# Fitting an antibody to an acidic helical surface

A surface rich in glutamate and aspartate poses a chemical problem: covering its carboxylates strips away their water, so a binder has to offer something in return. This site, on a DNA alkylation repair enzyme from a Bacteroidales bacterium, mixes those acids with aromatic, aliphatic and basic side chains.

Target sequence: MTNWAVCDTFCNHTMGAFLKSYPDYISRLYDWCSSPNKWIRRASAVSLIVPAREGLFLEESFKIAGLLLEDKEDLVQKGYGWLLKVSSHSHQEEVFNFVMERRGKMPRTALRYAIEKMPRELRSKAMEKIQ

Starting antibody Fv: VH: DVQLQESGPGLVKPSQSLSLTCTVTGYSKTSSRNGNWIRQFPGNKLEWMGYIQANGLTRYNPSLKSRISITRDTSKNQFFLQLNSVTTEDTATYYCAISYFRQSYWGQGTLVTVSA VL: DIVLTQSPTIMSVSPGEKVTLTCSASSSIKTDFIYWYQQKPGSSPKVWIYSASKLASGVPARFSGSGSGTSYSLTISSMEAEDAASYFCLQVQTITKTFGGGTKLELK

This is the structural model for those sequences.
Amino acid sequence: MTNWAVCDTFCNHTMGAFLKSYPDYISRLYDWCSSPNKWIRRASAVSLIVPAREGLFLEESFKIAGLLLEDKEDLVQKGYGWLLKVSSHSHQEEVFNFVMERRGKMPRTALRYAIEKMPRELRSKAMEKIQ
Amino acid sequence: DVQLQESGPGLVKPSQSLSLTCTVTGYSKTSSRNGNWIRQFPGNKLEWMGYIQANGLTRYNPSLKSRISITRDTSKNQFFLQLNSVTTEDTATYYCAISYFRQSYWGQGTLVTVSA
Amino acid sequence: DIVLTQSPTIMSVSPGEKVTLTCSASSSIKTDFIYWYQQKPGSSPKVWIYSASKLASGVPARFSGSGSGTSYSLTISSMEAEDAASYFCLQVQTITKTFGGGTKLELK
């Protein structure tokens, strides 16, 4: 995978459908989280977005986000932030609590993505300054 | 607080089916989380049996093959275990559990004895 | 499936002694996905250590966790009576979650 558009198209459509049918392969995404290739690290999160829209694999999505939590690359931060945002449609409380526990180390880019669709009161709590 | 409770028969005859209910109570929306079944054999060994996800997708321990079925009723915050064709080797304490963050909420367990 | 082996099965320890419980894995596990559970008689297991080294809420500071790859440990710096329990390691890296066989820790 060599660019954003190719990664997102493949991961969003083909990989998501594959992982729903063959969920034992999700553990391979954990190895992708440590790849030297930033597009592969992003792909580890984006590959779960389609099933996450259906409320599936929340535990595995949190494992991916946790492994990528302190990634320095903007496109990786946006990738797992996007996964968390999608997961929050079915699992708002769980995603909010995931964020609140980790917001001291979570990049602001990923944080803003993850909470984007939450009610104003939850977004305000998540964005509060950390002492 | 989230609480889980297992219910069902404590005695099952060999070749019959074991059926248990996990009832979840509390203010959190725990029905949106994975519902797990775990059993503990005499001698303390623990075995993860399988789970059911919010939309009904299931995954089972391969050791149980097609004998196991996990289902849910989201309107009652319940999920269910059925284990078919039981033998005395299925005698165990059965726990239901859900994960919430870095915590797992477990029921207190119910002993099921498989005996003629 | 990843097999977790704990030894010894039973350990008797005097108050104040250092305790080290071990968990060996059949293949490498990321530290994020190793948990330790404590279980007292008549009770269900409770998360004691998560992500190999992080203490669950309410766990005394005398407990610690360490390890990587295929070798993990739980340590109690000074044994207390309330620490007598069974301890289980758990891996959650694979869909099929697997527990170690447990170590029963007894007070002499």

Every structure and binding outcome here is computed, and none is measured. Numbering runs sequentially along each chain, without an antibody scheme, and residues with no chain label belong to the target. Each trial modifies the incumbent, the best design so far.

## The light-chain aromatic and the heavy-chain loops

Trial 1 swaps heavy-chain R to F at position 102 and light-chain F to L at position 33. The predicted effect is to reduce binding sharply. In the incumbent, the arginine in CDR-H3 forms a salt bridge with E101, while the phenylalanine in CDR-L1 rests against Y30, K63 and L67. The variant cannot be placed reliably, and either loss could be responsible.

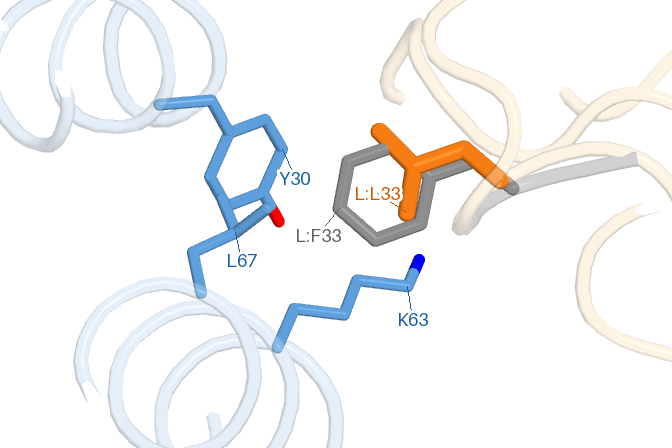
Light-chain F to L at position 33 is overlaid on the earlier pose, with the old side chain gray, the new one orange, and target Y30, K63 and L67 blue. In every panel, a dashed line is a polar contact in that particular model; only those that persist from model to model count as bonds in the text.

Trial 2 changes heavy-chain Q to Y at position 53 and light-chain K to S at position 30. In silico, this should lower affinity greatly. The glutamine in CDR-H2 lies against L56 and F57 and hydrogen-bonds to the F57 backbone. The lysine touches Y30 and L67 and pairs with D31. No dependable pose emerges, but serine lacks lysine's reach and charge, and tyrosine may be too bulky.

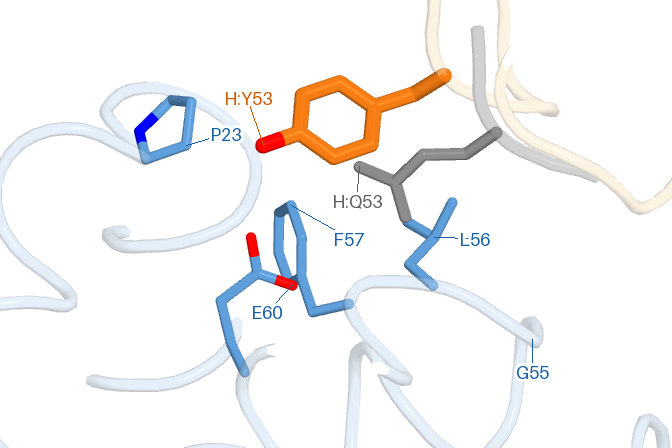
Heavy-chain Q to Y at position 53, beside target L56, F57 and E60.

Trial 3 combines heavy-chain S to R at position 28 with Q to V at position 53. The variant is predicted to lose much of its affinity. The serine only grazes E93, and valine cannot reproduce glutamine's side-chain hydrogen bond. With no trustworthy pose, the cause stays open.

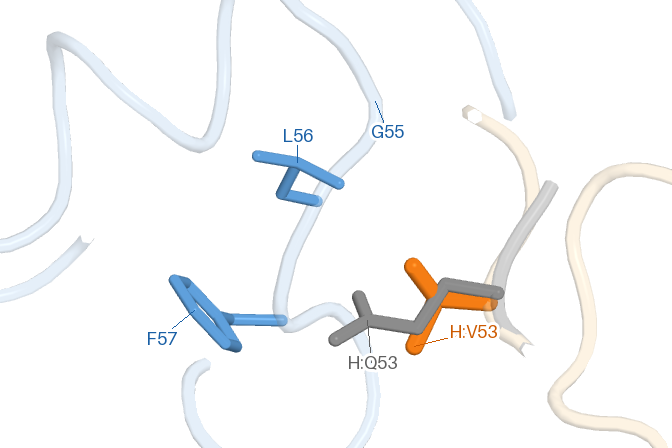
Heavy-chain Q to V at position 53, overlaid on the earlier pose near target G55, L56 and F57.

Trial 4 swaps heavy-chain Y to R at position 51 and light-chain F to A at position 33. Modelled affinity stands far below the incumbent's. The tyrosine merely brushes E60, whereas alanine removes the ring covering Y30, K63 and L67. That ring is a likely suspect, though the swaps are paired and the new pose is uncertain.

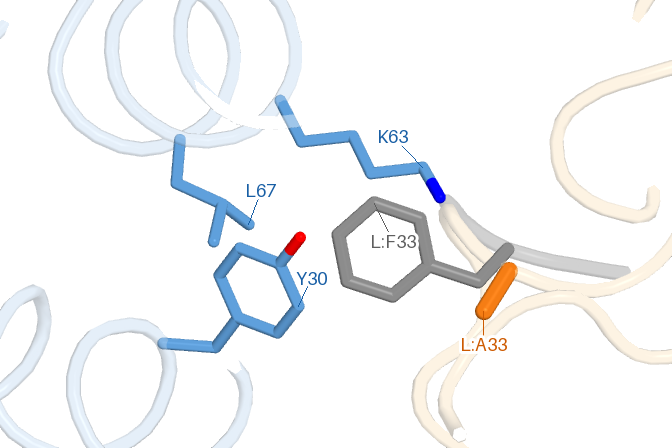
Light-chain F to A at position 33, overlaid on the earlier pose against target Y30, K63 and L67.

Trial 5 makes heavy-chain Q to E at position 53 and R to E at position 102: a better predicted binder, and the new incumbent. Heavy-chain E102 forms a salt bridge with target R102, which previously faced another positive charge, though it now sits near the acidic E101. Heavy-chain E53 gives up glutamine's contacts and approaches E60, which looks unfavorable. However, heavy-chain R59 gains a bridge to E60 and contact with F57. The new pairings may outweigh the repulsions.

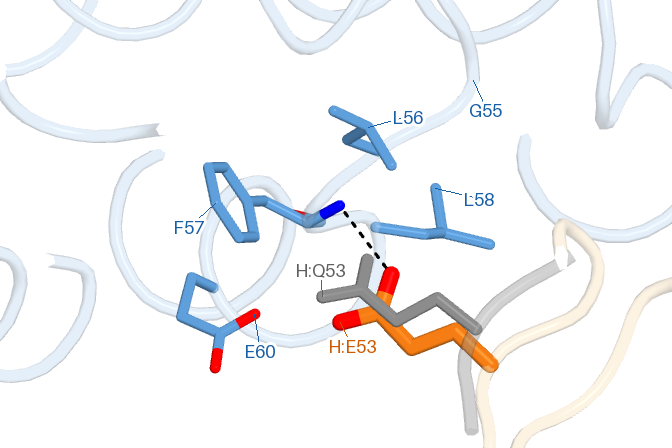
Heavy-chain Q to E at position 53, near target L56, F57 and E60.

## CDR-H3, CDR-H2 and CDR-L3

Trial 6 swaps heavy-chain Y to F at position 100 and Q to Y at position 103. The computed effect is to improve binding, and both carry forward. The old tyrosine hydrogen-bonds to N97; in a shifted pose, phenylalanine nestles against L58, F62 and E94. Heavy-chain R33 also gains a salt bridge with E101. Heavy-chain Y103 makes no lasting target contact, so any contribution from it is probably indirect.

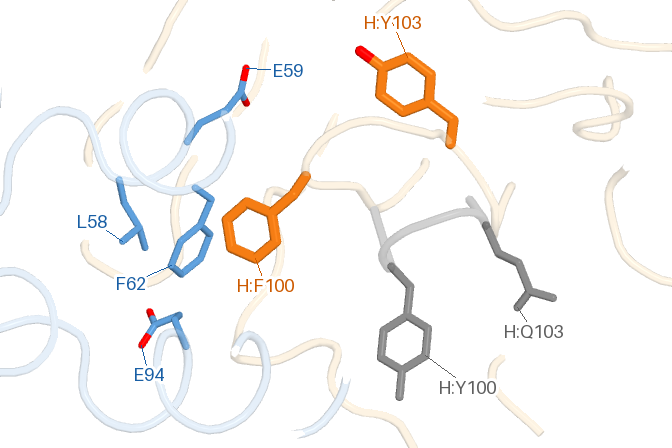
Heavy-chain Y to F at position 100 and Q to Y at position 103, with target L58, F62 and E94 and the old binder overlaid on the new pose.

Trial 7 changes heavy-chain E to D at position 53 and R to K at position 59. In silico, affinity should fall steeply. Lysine pairs with D24 instead of arginine's partner E60, and aspartate sits near E60, where glutamate only skimmed L58. The pose moves, and heavy-chain R33 loses E101. Preserving charge apparently isn't enough when reach and geometry change.

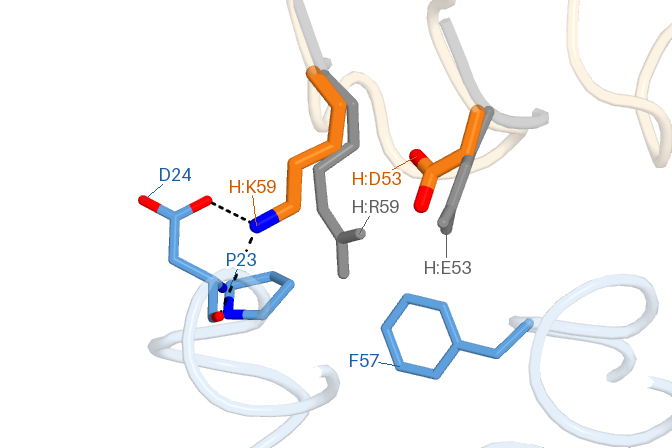
Heavy-chain R to K at position 59 and E to D at position 53, with target P23, D24 and F57 and the old binder overlaid on the new pose.

Trial 8 returns heavy-chain F to Y at position 100 and swaps light-chain I to L at position 95. The variant gains predicted affinity and becomes the incumbent. Leucine, in CDR-L3, keeps the P23 contact and adds E60, perhaps because its branching fits better. The restored tyrosine gives up phenylalanine's packing and scarcely reaches E101. The contacts point toward leucine, but neither swap is tested alone.

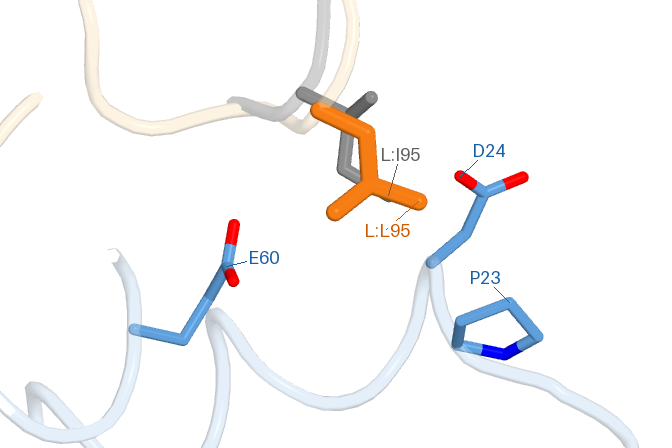
Light-chain I to L at position 95, beside target P23, D24 and E60.

## Around target F62 and K63

Trial 9 swaps heavy-chain F to L at position 101 and light-chain V to D at position 92. Expected affinity stands well below the incumbent's, a large drop. Leucine reaches F62 and F98, where phenylalanine had no stable contact. Aspartate keeps valine's backbone hydrogen bond to K63 and trades packing for a salt bridge, but lies near E59. The pose shifts, separating heavy-chain S32 from E93 and N97 and heavy-chain R33 from E101, which may outweigh the local gains.

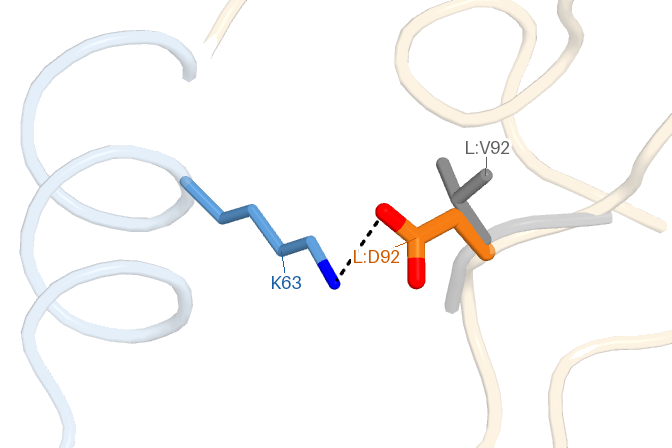
Light-chain V to D at position 92, next to target K63.

Trial 10 makes heavy-chain R to I at position 59 and F to L at position 101: a worse predicted binder. The arginine now bridges both E59 and E60, whereas isoleucine just leans on P23, probably leaving those acids less well compensated. Leucine again finds F62 and F98, and the same heavy-chain S32 and R33 contacts disappear as the pose moves.

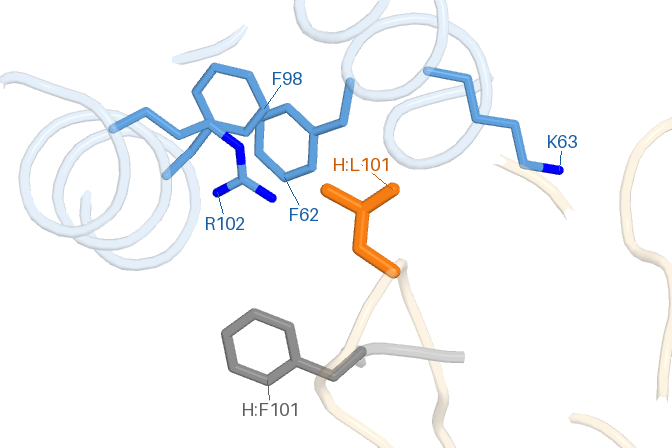
Heavy-chain F to L at position 101, with target F62 and F98 and the old binder overlaid on the new pose.

## CDR-H1 and CDR-L1

Trial 11 swaps heavy-chain R to S at position 33 and light-chain F to G at position 33. The modelled effect is to weaken binding severely. Serine cannot replace the salt bridge to E101, and glycine offers Y30, K63 and L67 no side chain. No reliable pose results, plausibly because two separate anchors go at once.

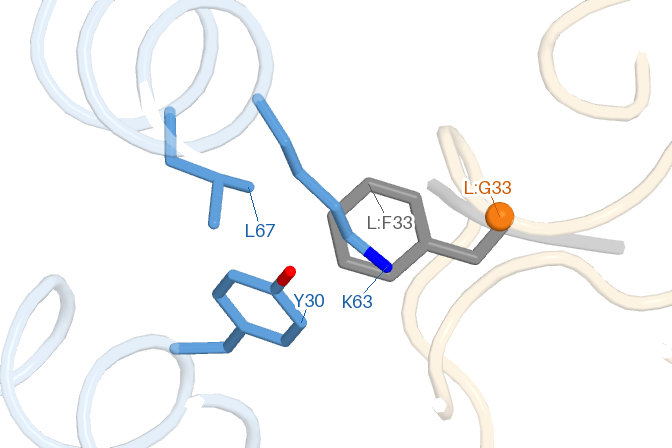
Light-chain F to G at position 33, facing target Y30, K63 and L67.

Trial 12 changes heavy-chain R to Y at position 33 and Y to R at position 100. In silico, this should cut affinity heavily. The new arginine pairs with E93, where the old tyrosine only brushed E101. The new tyrosine, though, forfeits the E101 bridge and hardly meets E94. The shifted pose also breaks hydrogen bonds from heavy-chain S32 to N97 and heavy-chain Y51 to E59. Where a positive charge sits seems to matter.

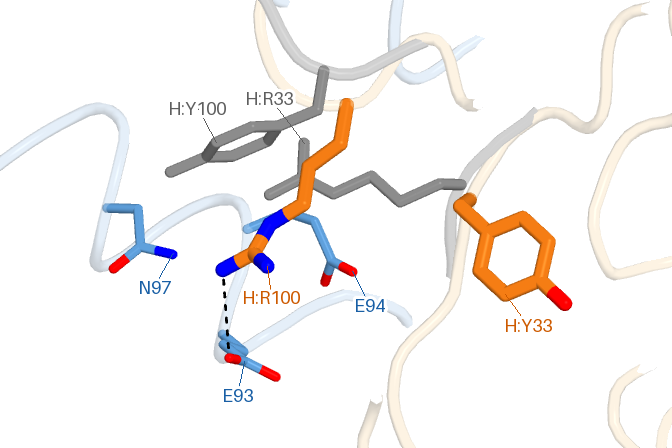
Heavy-chain Y to R at position 100 and R to Y at position 33, with target E93, E94 and N97 and the old binder overlaid on the new pose.

Trial 13 combines heavy-chain F to L at position 101 with light-chain D to L at position 32. The variant loses predicted affinity. The light-chain leucine keeps L67 and adds G66, and the heavy-chain leucine picks up F62 and F98. But the pose moves, heavy-chain S32 loses its contacts and heavy-chain R33 switches from E101 to E94, which may cost more than the packing returns.

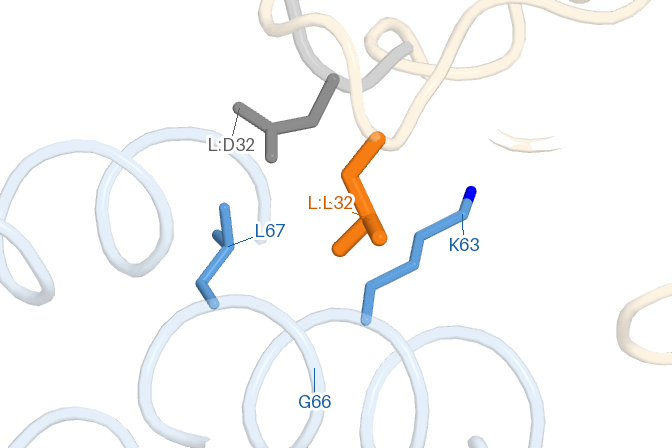
Light-chain D to L at position 32, near target K63, G66 and L67.

## CDR-L3 between target E59 and K63

Trial 14 swaps heavy-chain L to I at position 57 and light-chain V to D at position 92. Computed affinity stands below the incumbent's. Both leucine and isoleucine make only glancing contact around G55. Aspartate again bridges to K63 while approaching E59, and the heavy-chain links to N97 and E101 vanish. Repulsion and lost valine packing may both contribute.

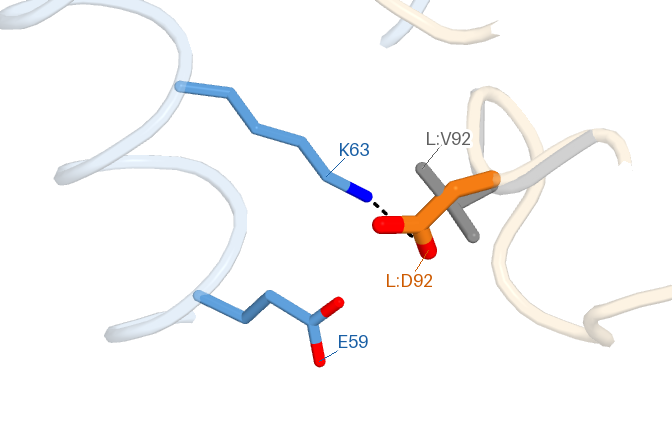
Light-chain V to D at position 92, with target E59 and K63.

Trial 15 makes heavy-chain R to K at position 33 and light-chain V to D at position 92: a far worse predicted binder. Lysine pairs with E94 instead of E101, and aspartate meets the same mix of attraction and repulsion. The steeper fall than in trial 14 suggests that lysine is a poor substitute for this arginine.

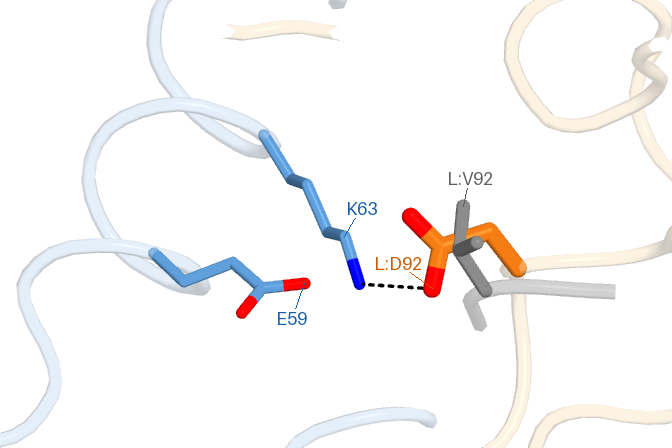
Light-chain V to D at position 92, beside target E59 and K63.

## The whole interface

The best design comes from trial 8 and is predicted to bind far better than the start. It carries heavy-chain Q to E at position 53, R to E at position 102 and Q to Y at position 103, plus light-chain I to L at position 95. Its modelled interface is confident, but the three heavy-chain swaps are not among its main contacts, so contacts explain the gain only partly.

Final sequence: VH: DVQLQESGPGLVKPSQSLSLTCTVTGYSKTSSRNGNWIRQFPGNKLEWMGYIEANGLTRYNPSLKSRISITRDTSKNQFFLQLNSVTTEDTATYYCAISYFEYSYWGQGTLVTVSA VL: DIVLTQSPTIMSVSPGEKVTLTCSASSSIKTDFIYWYQQKPGSSPKVWIYSASKLASGVPARFSGSGSGTSYSLTISSMEAEDAASYFCLQVQTLTKTFGGGTKLELK

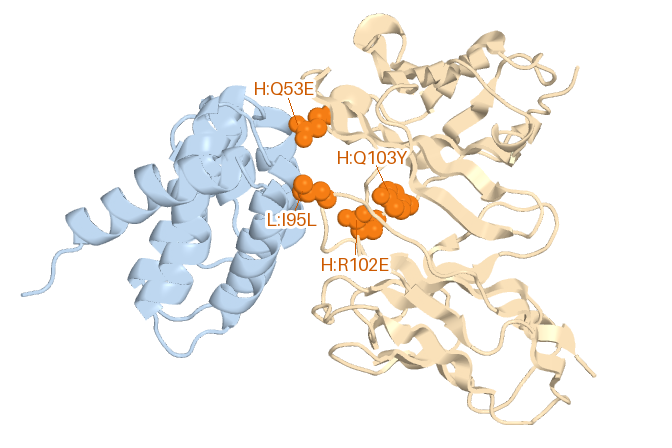
The final complex shows the target in pale blue and the binder in pale orange, with side chains that differ from the start as orange spheres.

The predictions favor precisely placed positive charges: heavy-chain R33 against E101, heavy-chain R59 against E59 and E60, and light-chain K97 against E59. Hydrogen bonds support them, from the small heavy-chain S32 to N97 and the aromatic heavy-chain Y51 to E59.

They also favor an aromatic ring at light-chain position 33 over Y30, K63 and L67, flanked by the long light-chain K30, with nonpolar light-chain V92 on K63 and light-chain L95 on P23 and E60.

Because every swap has a partner, the warnings are inferences. The predictions argue against shrinking that light-chain ring, replacing either of those arginines even with lysine, and placing aspartate at light-chain position 92 or leucine at heavy-chain position 101. In these models, a new local contact does not pay when CDR-H1 loses its hold on N97 and E101.